Successive changes to a nanobody directed at a DUF6881 domain-containing protein

The target was a DUF6881 domain-containing protein from Pelagibius.

Target sequence: MTRTYLACLWHHEHPDEPVELYSELDSKRWELRKVEVYRKGHGDVAGPGVQTGDTRLGEAPCPPLEEIAATPELEPRVITKEEFEAVWRRYATSQ

Starting nanobody, numbered sequentially along the chain: QVQLQESGGGLVQPGGSLRLSCAASGTLVDDFGMGWYRQAPGKERELVASIYTWIGTSYAESVEGRFTISRDNVKNTLYLQMNSLKPEDTAMYYCRDLRTQSWGQGTQVTVSS

The predicted pose of the binder on its target:
Amino acid sequence: MTRTYLACLWHHEHPDEPVELYSELDSKRWELRKVEVYRKGHGDVAGPGVQTGDTRLGEAPCPPLEEIAATPELEPRVITKEEFEAVWRRYATSQ
Amino acid sequence: QVQLQESGGGLVQPGGSLRLSCAASGTLVDDFGMGWYRQAPGKERELVASIYTWIGTSYAESVEGRFTISRDNVKNTLYLQMNSLKPEDTAMYYCRDLRTQSWGQGTQVTVSS
């Protein structure tokens, strides 16, 4: 029922890996939808009935924000549903 | 106490394959995230491949399409399958537990004719 929305910056130098990740999480912190945005600005998505590129929903619950934030290359923040939907809409319709 | 033991390194000809293993204790390979790093002589240690349980896998550009990271949750072991090896892949390879930032001792991979 309760949904959590997360944005995460991923700091690295690799040109073919995502630099921003956006997640819609259920009450047990399983990903329901995901957007991965790449350094060049394109993005890929995963969700019910949709999947582009190599993006896949996580195979385990998302850890608590505090644990993610303790990881030097990851910079997470909680976002609103409206923020997530805007990102989803931007990338879920680009093929 | 997290302990990580790498194995499977060795000498191989260009174009060859190796599979590295990392046996873990004091942590679970499927709990948070694991990674493979490498360090060639005179260079900084660099990420080769990682798997965060909620993100999935990622690879350095130089190994994309040739290396595959995977896990065996029953044996609590992390793997790196390395195909189409090149001389520039020569390095000490390290397993890392990303939750605790713990390192293994490393296993040497040498690609030479």
């Amino acid at each position: 029922m309760t949904r959590t929305y997360l944005a995460c910056l991923w700091h690295h130098e690799h040109p073919d890996e995502p630099v921003e990740l956006y997640s819609e999480l259920d009450s047990k912190r399983w990903e329901l939808r995901k957007v991965e945005v790449y350094r060049k600005g394109h993005g890929d998505v995963a969700g019910p009935g949709v999947q582009t590129g190599d993006t896949r929903l996580g195979e385990a619950p998302c850890p608590p924000l505090e644990e993610i934030a303790a990881t030097p290359e990851l910079e997470p923040r909680v976002i609103t549903k409206e923020e997530f939907e805007a990102v989803w809409r931007r990338y879920a319709t680009s093929q | 106490q997290v302990q990580l033991q790498e194995s499977g390194g060795g000498l191989v000809q260009p174009g060859g394959s190796l599979r590295l293993s990392c046996a873990a204790s004091g942590t679970l390979v499927d709990d948070f995230g694991m990674g493979w790093y490498r360090q060639a002589p005179g260079k900084e240690r660099e990420l080769v491949a990682s798997i965060y349980t909620w993100i999935g896998t990622s690879y350095a550009e130089s190994v994309e399409g040739r290396f595959t990271i995977s896990r065996d949750n029953v044996k609590n072991t992390l793997y790196l399958q390395m195909n189409s090896l090149k001389p520039e892949d020569t390095a000490m390879y390290y397993c890392r537990d990303l939750r605790t930032q713990s390192w293994g001792q490393g296993t040497q991979v040498t690609v030479s004719s």

All structures and binding outcomes described here were estimated by computation, and none was measured.

The first round made the change Tyr52→Met in the binder's CDR2, giving a predicted loss. Tyr52 had rested against the target's Trp10, Thr71 and Leu74 and hydrogen-bonded to its Glu73. Methionine offers neither a ring nor a hydroxyl, which may explain why the variant could not be placed reliably. The starting design remained the incumbent, the best design so far.

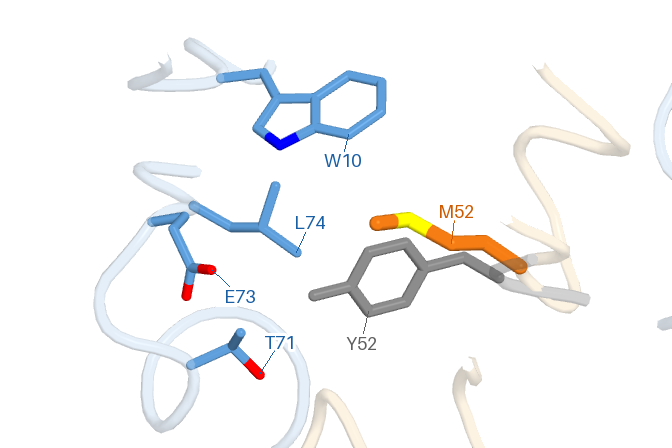
Tyr52→Met beside target Trp10, Thr71, Glu73 and Leu74, with the old side chain in gray, the new one in orange and target residues in blue. Here and below, any dashes link polar atoms that lie close in one sampled model; the discussion ignores those that don't recur across predictions.

Round two combined Thr53→Ser and Ile55→Leu in CDR2 and scored level with the incumbent. Position 53 only grazed the target loop around Glu59 and Ala60 in either form. Leu55 kept isoleucine's hydrophobic contacts with target Trp10 and Leu21 and also reached Leu74, while binder Ser58 drew away from target Glu17. These conservative changes appeared to be tolerated but were not retained.

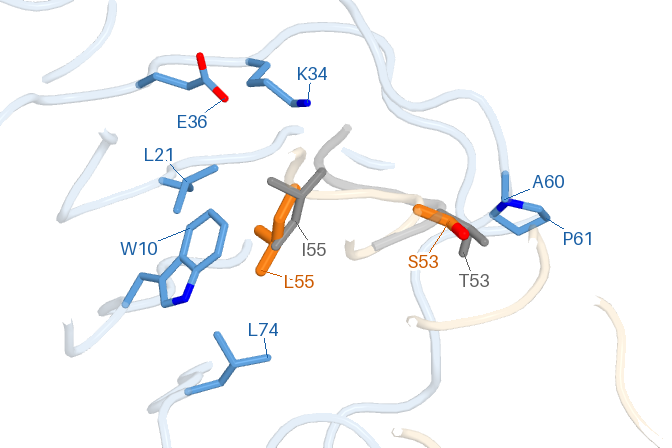
Thr53→Ser and Ile55→Leu near target Trp10, Leu21, Ala60 and Leu74.

Phe32→Gly in CDR1 and Leu98→Ile in CDR3, tried in round three, were together predicted to weaken binding. Phe32 had lain against target Pro63 and Glu67, whereas Leu98 had only brushed Thr71. No dependable pose emerged, and the pair was dropped. Removing the phenylalanine side chain was the likelier cause, though neither change was tested alone.

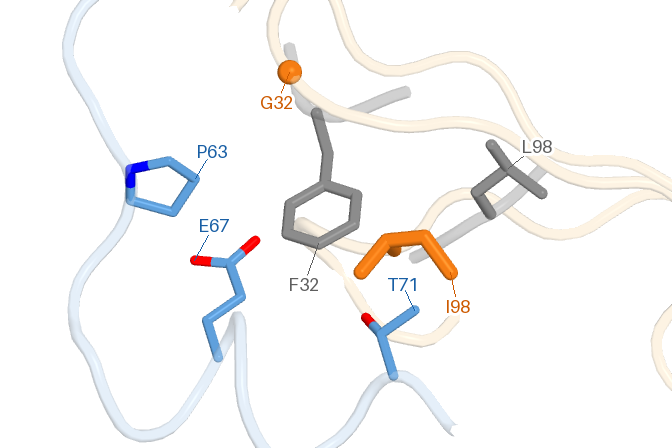
Phe32→Gly and Leu98→Ile near target Pro63, Glu67 and Thr71.

In round four, Gly56→Arg in CDR2 produced a predicted gain. Glycine had made no consistent contact, but arginine extended along target Trp10, Pro18 and Glu36 and formed salt bridges with Glu17 and Glu36. A long, positively charged side chain suited this acidic patch, apparently enough to outweigh the loss of a backbone hydrogen bond between binder Trp54 and target Lys34. This variant became the incumbent.

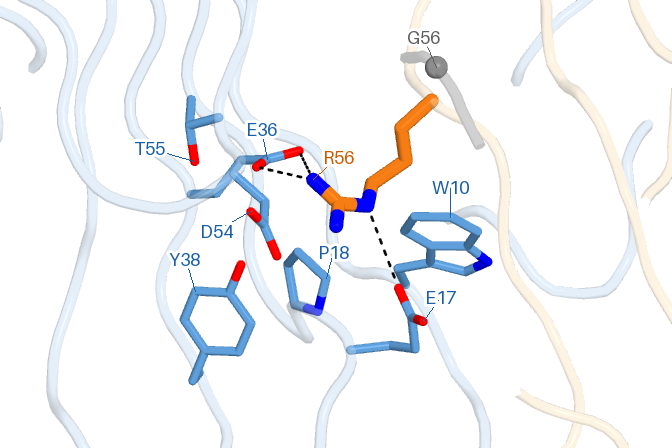
Gly56→Arg among target Trp10, Glu17, Pro18 and Glu36.

The fifth round paired Ser58→Pro with Tyr59→Arg in CDR2 and scored below the new incumbent, which was kept. Ser58 had touched target Trp10 and hydrogen-bonded to Glu17; proline, which cannot donate a hydrogen bond, merely leaned against Glu17. Position 59 exchanged faint contact with target His14 and Glu17 for faint contact with Asp54, and binder Arg56 left Trp10. The missing bond and reduced coverage of Trp10 may both have contributed.

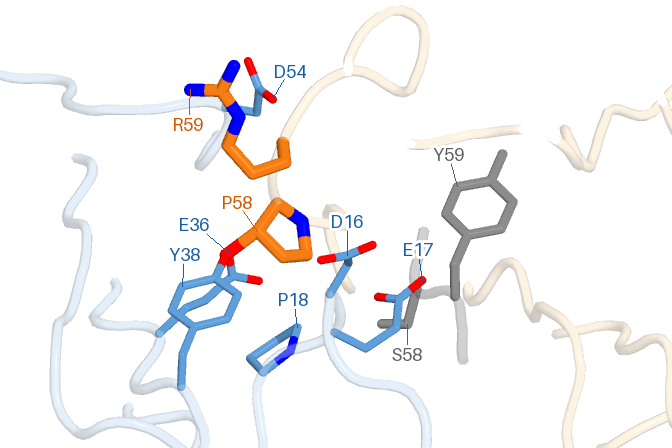
Ser58→Pro and Tyr59→Arg near target Glu17, Pro18 and Asp54, with the old binder superimposed on the new pose.

Round six introduced Trp54→Met in CDR2 and Arg99→His in CDR3, at a large predicted loss. Trp54 had filled a hydrophobic patch formed by target Cys62, Pro63, Ile68 and Leu74, while Arg99 had been only marginally in contact with Glu67. The variant had no trustworthy pose and was discarded. Losing the broad indole ring was the more plausible explanation, although the pairing prevented a firm assignment.

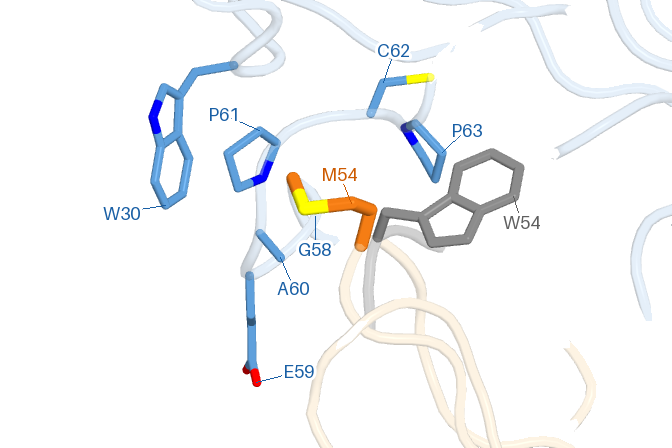
Trp54→Met near target Pro61, Cys62 and Pro63, with the variant superimposed on the earlier pose.

Arg56→Ile, the sole change in round seven, scored far below the incumbent and was rejected. Isoleucine could not reproduce the CDR2 arginine's salt bridges to target Glu17 and Glu36, and the complex could no longer be modelled with confidence. Since glycine had supported a pose here, a branched hydrophobic group probably also fitted this polar site poorly.

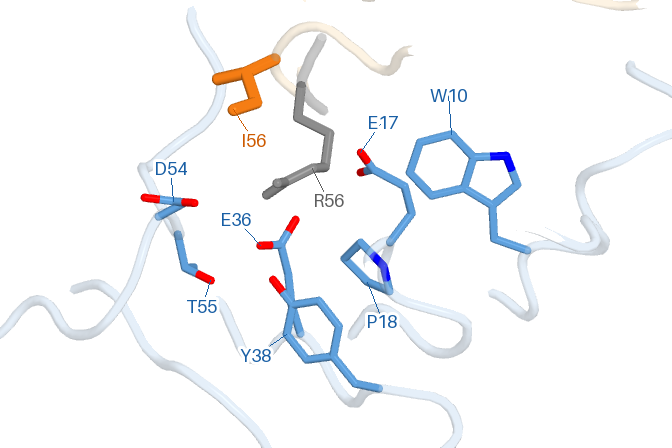
Arg56→Ile near target Trp10, Glu17 and Glu36, with the variant superimposed on the earlier pose.

In round eight, the CDR2 changes Tyr52→Gly and Tyr59→Arg were predicted to be very harmful. Glycine removed the ring that met target Trp10, Thr71 and Leu74, along with the hydroxyl that bonded to Glu73. Tyr59 had only skimmed target His14 and Glu17. The uncertain pose recalled the first round and pointed to position 52, without excluding a contribution from Arg59. Neither change was kept.

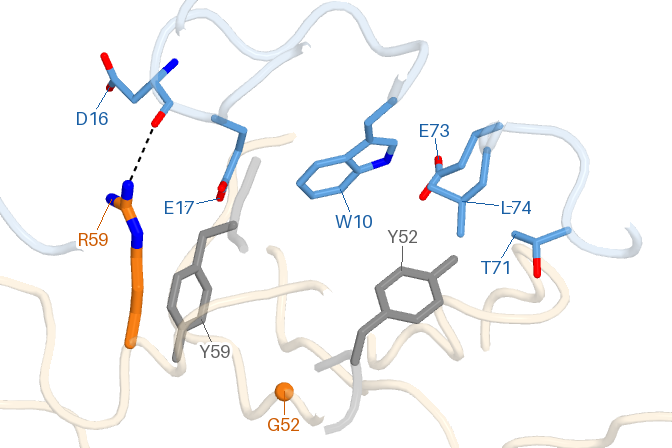
Tyr52→Gly and Tyr59→Arg near target Trp10, Glu17, Glu73 and Leu74.

Round nine made Phe32→Val in CDR1 and Leu98→Phe in CDR3, which together were predicted to strengthen binding. Valine preserved the contacts with target Pro63 and Glu67 and added Thr71, so an aromatic ring seemed unnecessary there. Phe98 lightly touched target Thr71, Pro72 and Glu73. Elsewhere, binder Arg96 formed a salt bridge with target Glu73, and Trp54 regained its backbone bond to Lys34.

There were apparent costs as well. Binder Tyr52 lost its contact with target Thr71 and its bond to Glu73, Thr53 lost a backbone bond to Glu59, and Asp31 approached the like-charged Glu67. The benefit could not be assigned to either change alone, and both passed into the new incumbent.

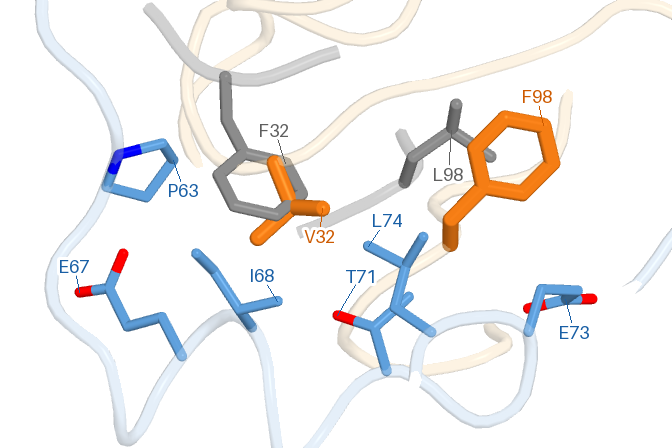
Phe32→Val and Leu98→Phe near target Pro63, Glu67, Thr71 and Glu73.

A large predicted loss followed Thr53→Phe and Trp54→Arg in round ten. In this part of CDR2, Thr53 had just reached target Ala60 and Pro61, and Trp54 had covered Cys62, Pro63, Ile68 and Leu74. Arginine would bring a charge into that hydrophobic patch, and phenylalanine might crowd the adjacent loop. Either could account for the lack of a credible pose, and the incumbent stood.

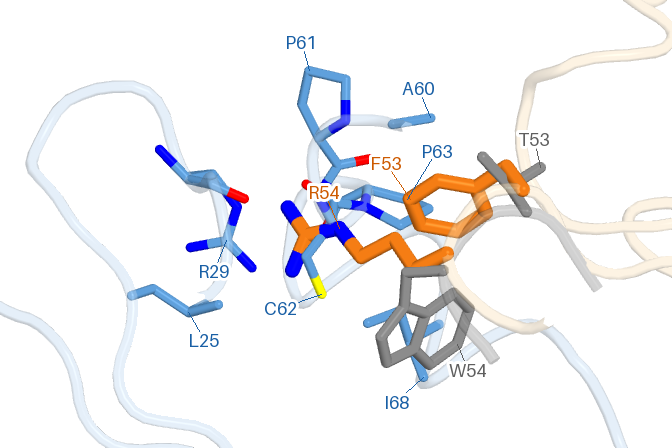
Thr53→Phe and Trp54→Arg near target Ala60, Cys62, Pro63 and Ile68, with the variant superimposed on the earlier pose.

Round eleven tested Arg56→Gly in CDR2 with Gln101→Gly in CDR3 and scored far below the incumbent. The arginine had formed salt bridges with target Glu17 and Glu36 and a hydrogen bond with Tyr38; the glutamine had lain against Pro72 and bonded to Glu73. Stripping both side chains presumably removed support from separate parts of the interface. The variant's placement was unresolved, and it was set aside.

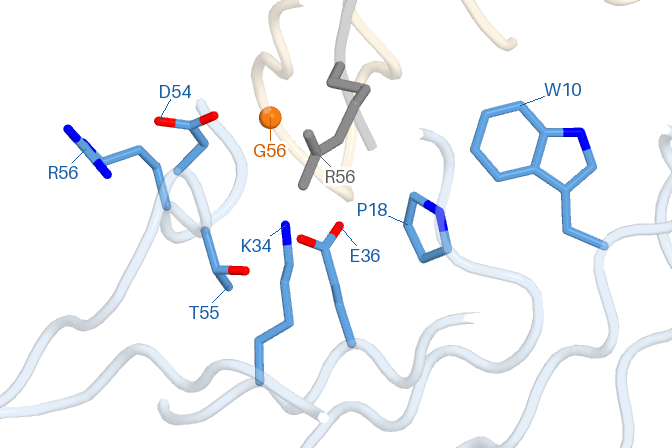
Arg56→Gly near target Trp10, Pro18 and Glu36.

Thr53→Asn and Ser58→His, both in CDR2, were predicted in round twelve to weaken binding sharply. Thr53 had made little contact, but Ser58 had hydrogen-bonded to target Glu17. A histidine ring may have been too large for the serine's place, although no reliable pose was available to show this and asparagine may have contributed. The pair was dropped.

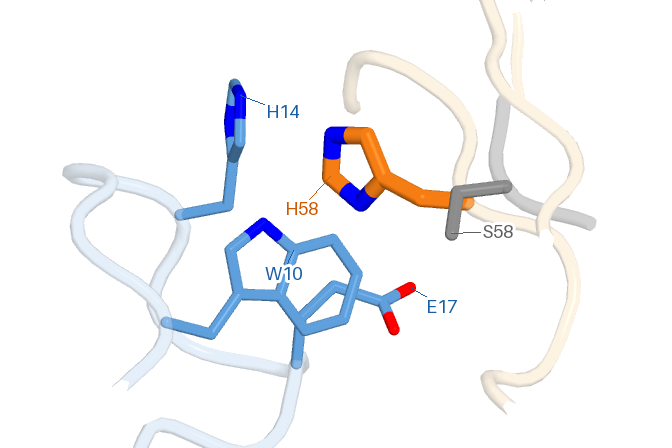
Ser58→His near target Trp10, His14 and Glu17.

The thirteenth round combined Tyr52→His in CDR2 with Arg96→His in CDR3, giving another large predicted loss. A smaller, more polar ring replaced the tyrosine against target Trp10 and Leu74, and the mostly uncharged histidine at 96 was unlikely to sustain the salt bridge with Glu73. No convincing complex was obtained, and the incumbent was unchanged.

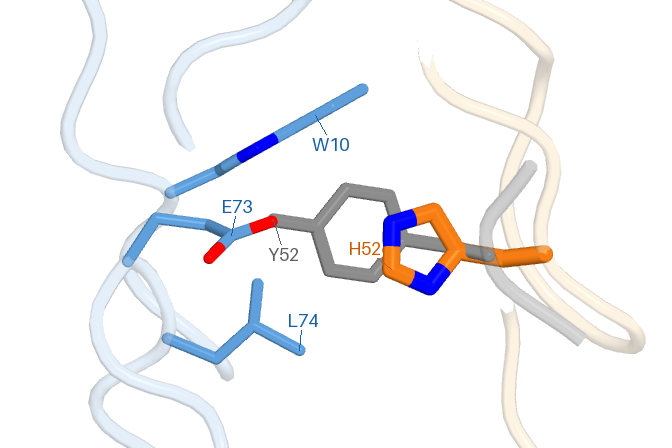
Tyr52→His near target Trp10, Glu73 and Leu74.

Round fourteen, with Tyr52→Ile in CDR2 and Gln101→Ala in CDR3, likewise scored far lower and was not carried forward. Isoleucine offered hydrophobicity but no flat ring to target Trp10 and Leu74, and alanine could not make the glutamine's side-chain bond to Glu73. The pose was again uncertain. Every replacement of Tyr52 had fared poorly, though only methionine had been tried alone.

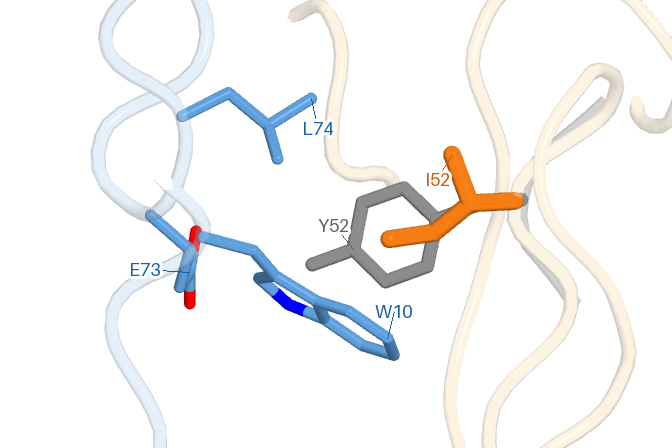
Tyr52→Ile near target Trp10, Glu73 and Leu74.

Round fifteen made the CDR2 change Tyr59→Arg by itself, and it was predicted to be very harmful. The backbone hydrogen bond from position 59 to target His14 disappeared, and arginine found no stable partner. The binder shifted, so that Ser50 and Tyr52 bonded to target Glu73 while Val32 lost Glu67 and Thr71. This exchange of contacts did not readily explain so large a loss. The incumbent was retained.

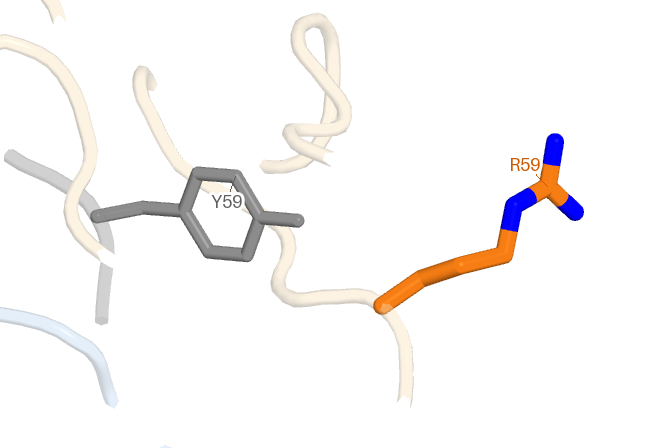
Tyr59→Arg, with the old binder superimposed on the new pose and no target residue close enough to be drawn.

In round sixteen, Thr57→Ile and Ser58→Glu in CDR2 brought a large predicted loss. Thr57 had only brushed target Glu17, whereas Ser58 had hydrogen-bonded to it. Glutamate would set a negative charge beside that acidic residue, making repulsion a reasonable but unisolated explanation. The variant lacked a dependable pose and was discarded.

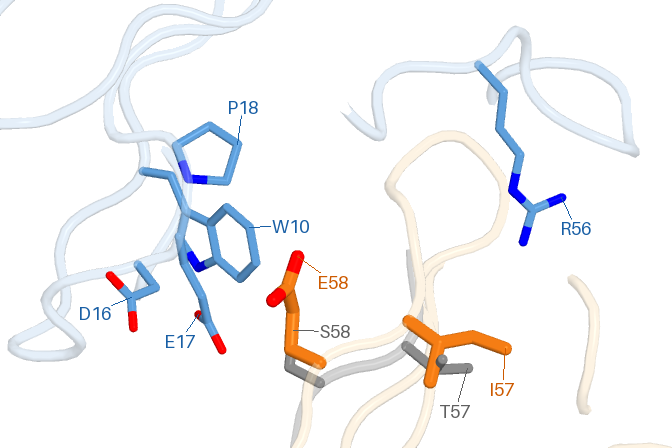
Thr57→Ile and Ser58→Glu near target Trp10, Asp16 and Glu17.

Asp31→Glu in CDR1 and Arg56→Phe in CDR2, tried in round seventeen, scored far below the incumbent and were rejected. Position 31, which had sat near target Glu67, stayed negatively charged, while phenylalanine could not replace the salt bridges to Glu17 and Glu36. The binder could not be positioned with confidence. As with isoleucine, a hydrophobic residue at 56 seemed poorly matched to the site.

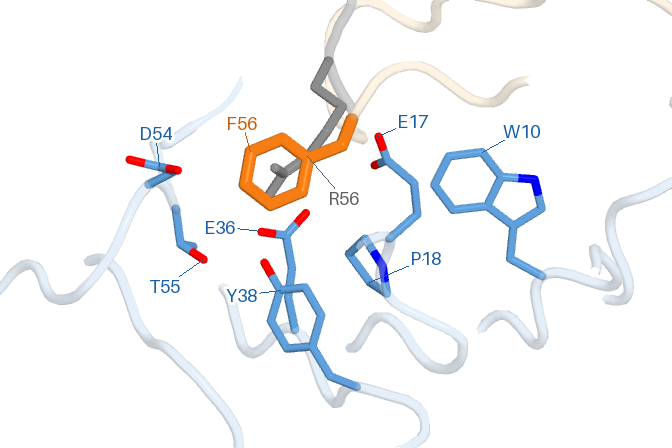
Arg56→Phe near target Trp10, Glu17 and Glu36.

Round eighteen combined Thr53→Ser and Tyr59→Arg in CDR2, yielding a predicted gain and a new incumbent. Ser53 only grazed target Ala60, and Arg59 gave up the backbone bond to His14 for slight contact with Glu17. The pose shifted: framework Leu47 settled against target Pro72 and Glu73, and binder Ser50 hydrogen-bonded to Glu73. Binder Val32 lost target Thr71, and binder Arg56 left Trp10 and Glu17.

Because Tyr59→Arg alone had been predicted to harm the same incumbent, the serine made the difference in this background. Yet it had brought no predicted gain alongside Leu55 in round two. The combination may have favored a different seating of the binder, which the weak contacts of the changed residues did not explain.

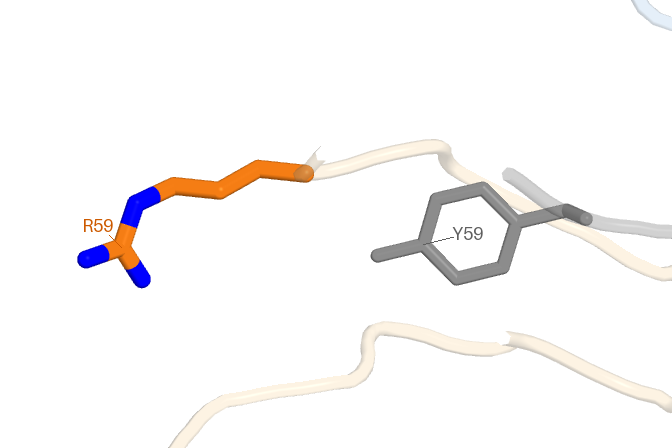
Tyr59→Arg, with the old binder superimposed on the new pose and no target residue near enough to appear.

This last incumbent was the best design overall. It carried Phe32→Val, Thr53→Ser, Gly56→Arg, Tyr59→Arg and Leu98→Phe, had a confidently modelled interface, and scored far above the starting nanobody.

Final sequence: QVQLQESGGGLVQPGGSLRLSCAASGTLVDDVGMGWYRQAPGKERELVASIYSWIRTSRAESVEGRFTISRDNVKNTLYLQMNSLKPEDTAMYYCRDFRTQSWGQGTQVTVSS

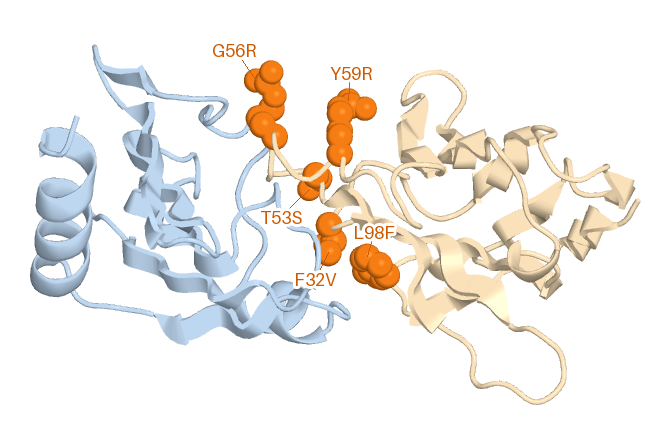
The final complex, with the target in pale blue, the binder in pale orange and the side chains that differ from the start as orange spheres.

The predictions favored a hydrophobic core in CDR2. In the final model, binder Tyr52 lay against target Trp10, Thr71 and Leu74 and bonded to Glu73, Trp54 covered Cys62, Pro63, Ile68 and Leu74, and Ile55 met Trp10, Leu21 and Leu74. Leucine appeared acceptable at 55. At the edges, the preferred binder combined Val32 against target Pro63 and Glu67 with Phe98 against Thr71 and Pro72.

Around this core, the predictions favored positive or hydrogen-bonding side chains facing the target's glutamates. Arginine at binder position 56 was the only single change to give a predicted gain, although its partner moved from target Glu17 and Glu36 to Glu59 in the final pose. Serine was preferred at 58, glutamine at 101 and a small residue at 53, while Arg59 was favored only together with Ser53. Replacing Tyr52 or Trp54, removing the side chain at 32, and placing a hydrophobic residue at 56 or proline, histidine or glutamate at 58 all accompanied predicted losses, though most of these changes were tested only in pairs.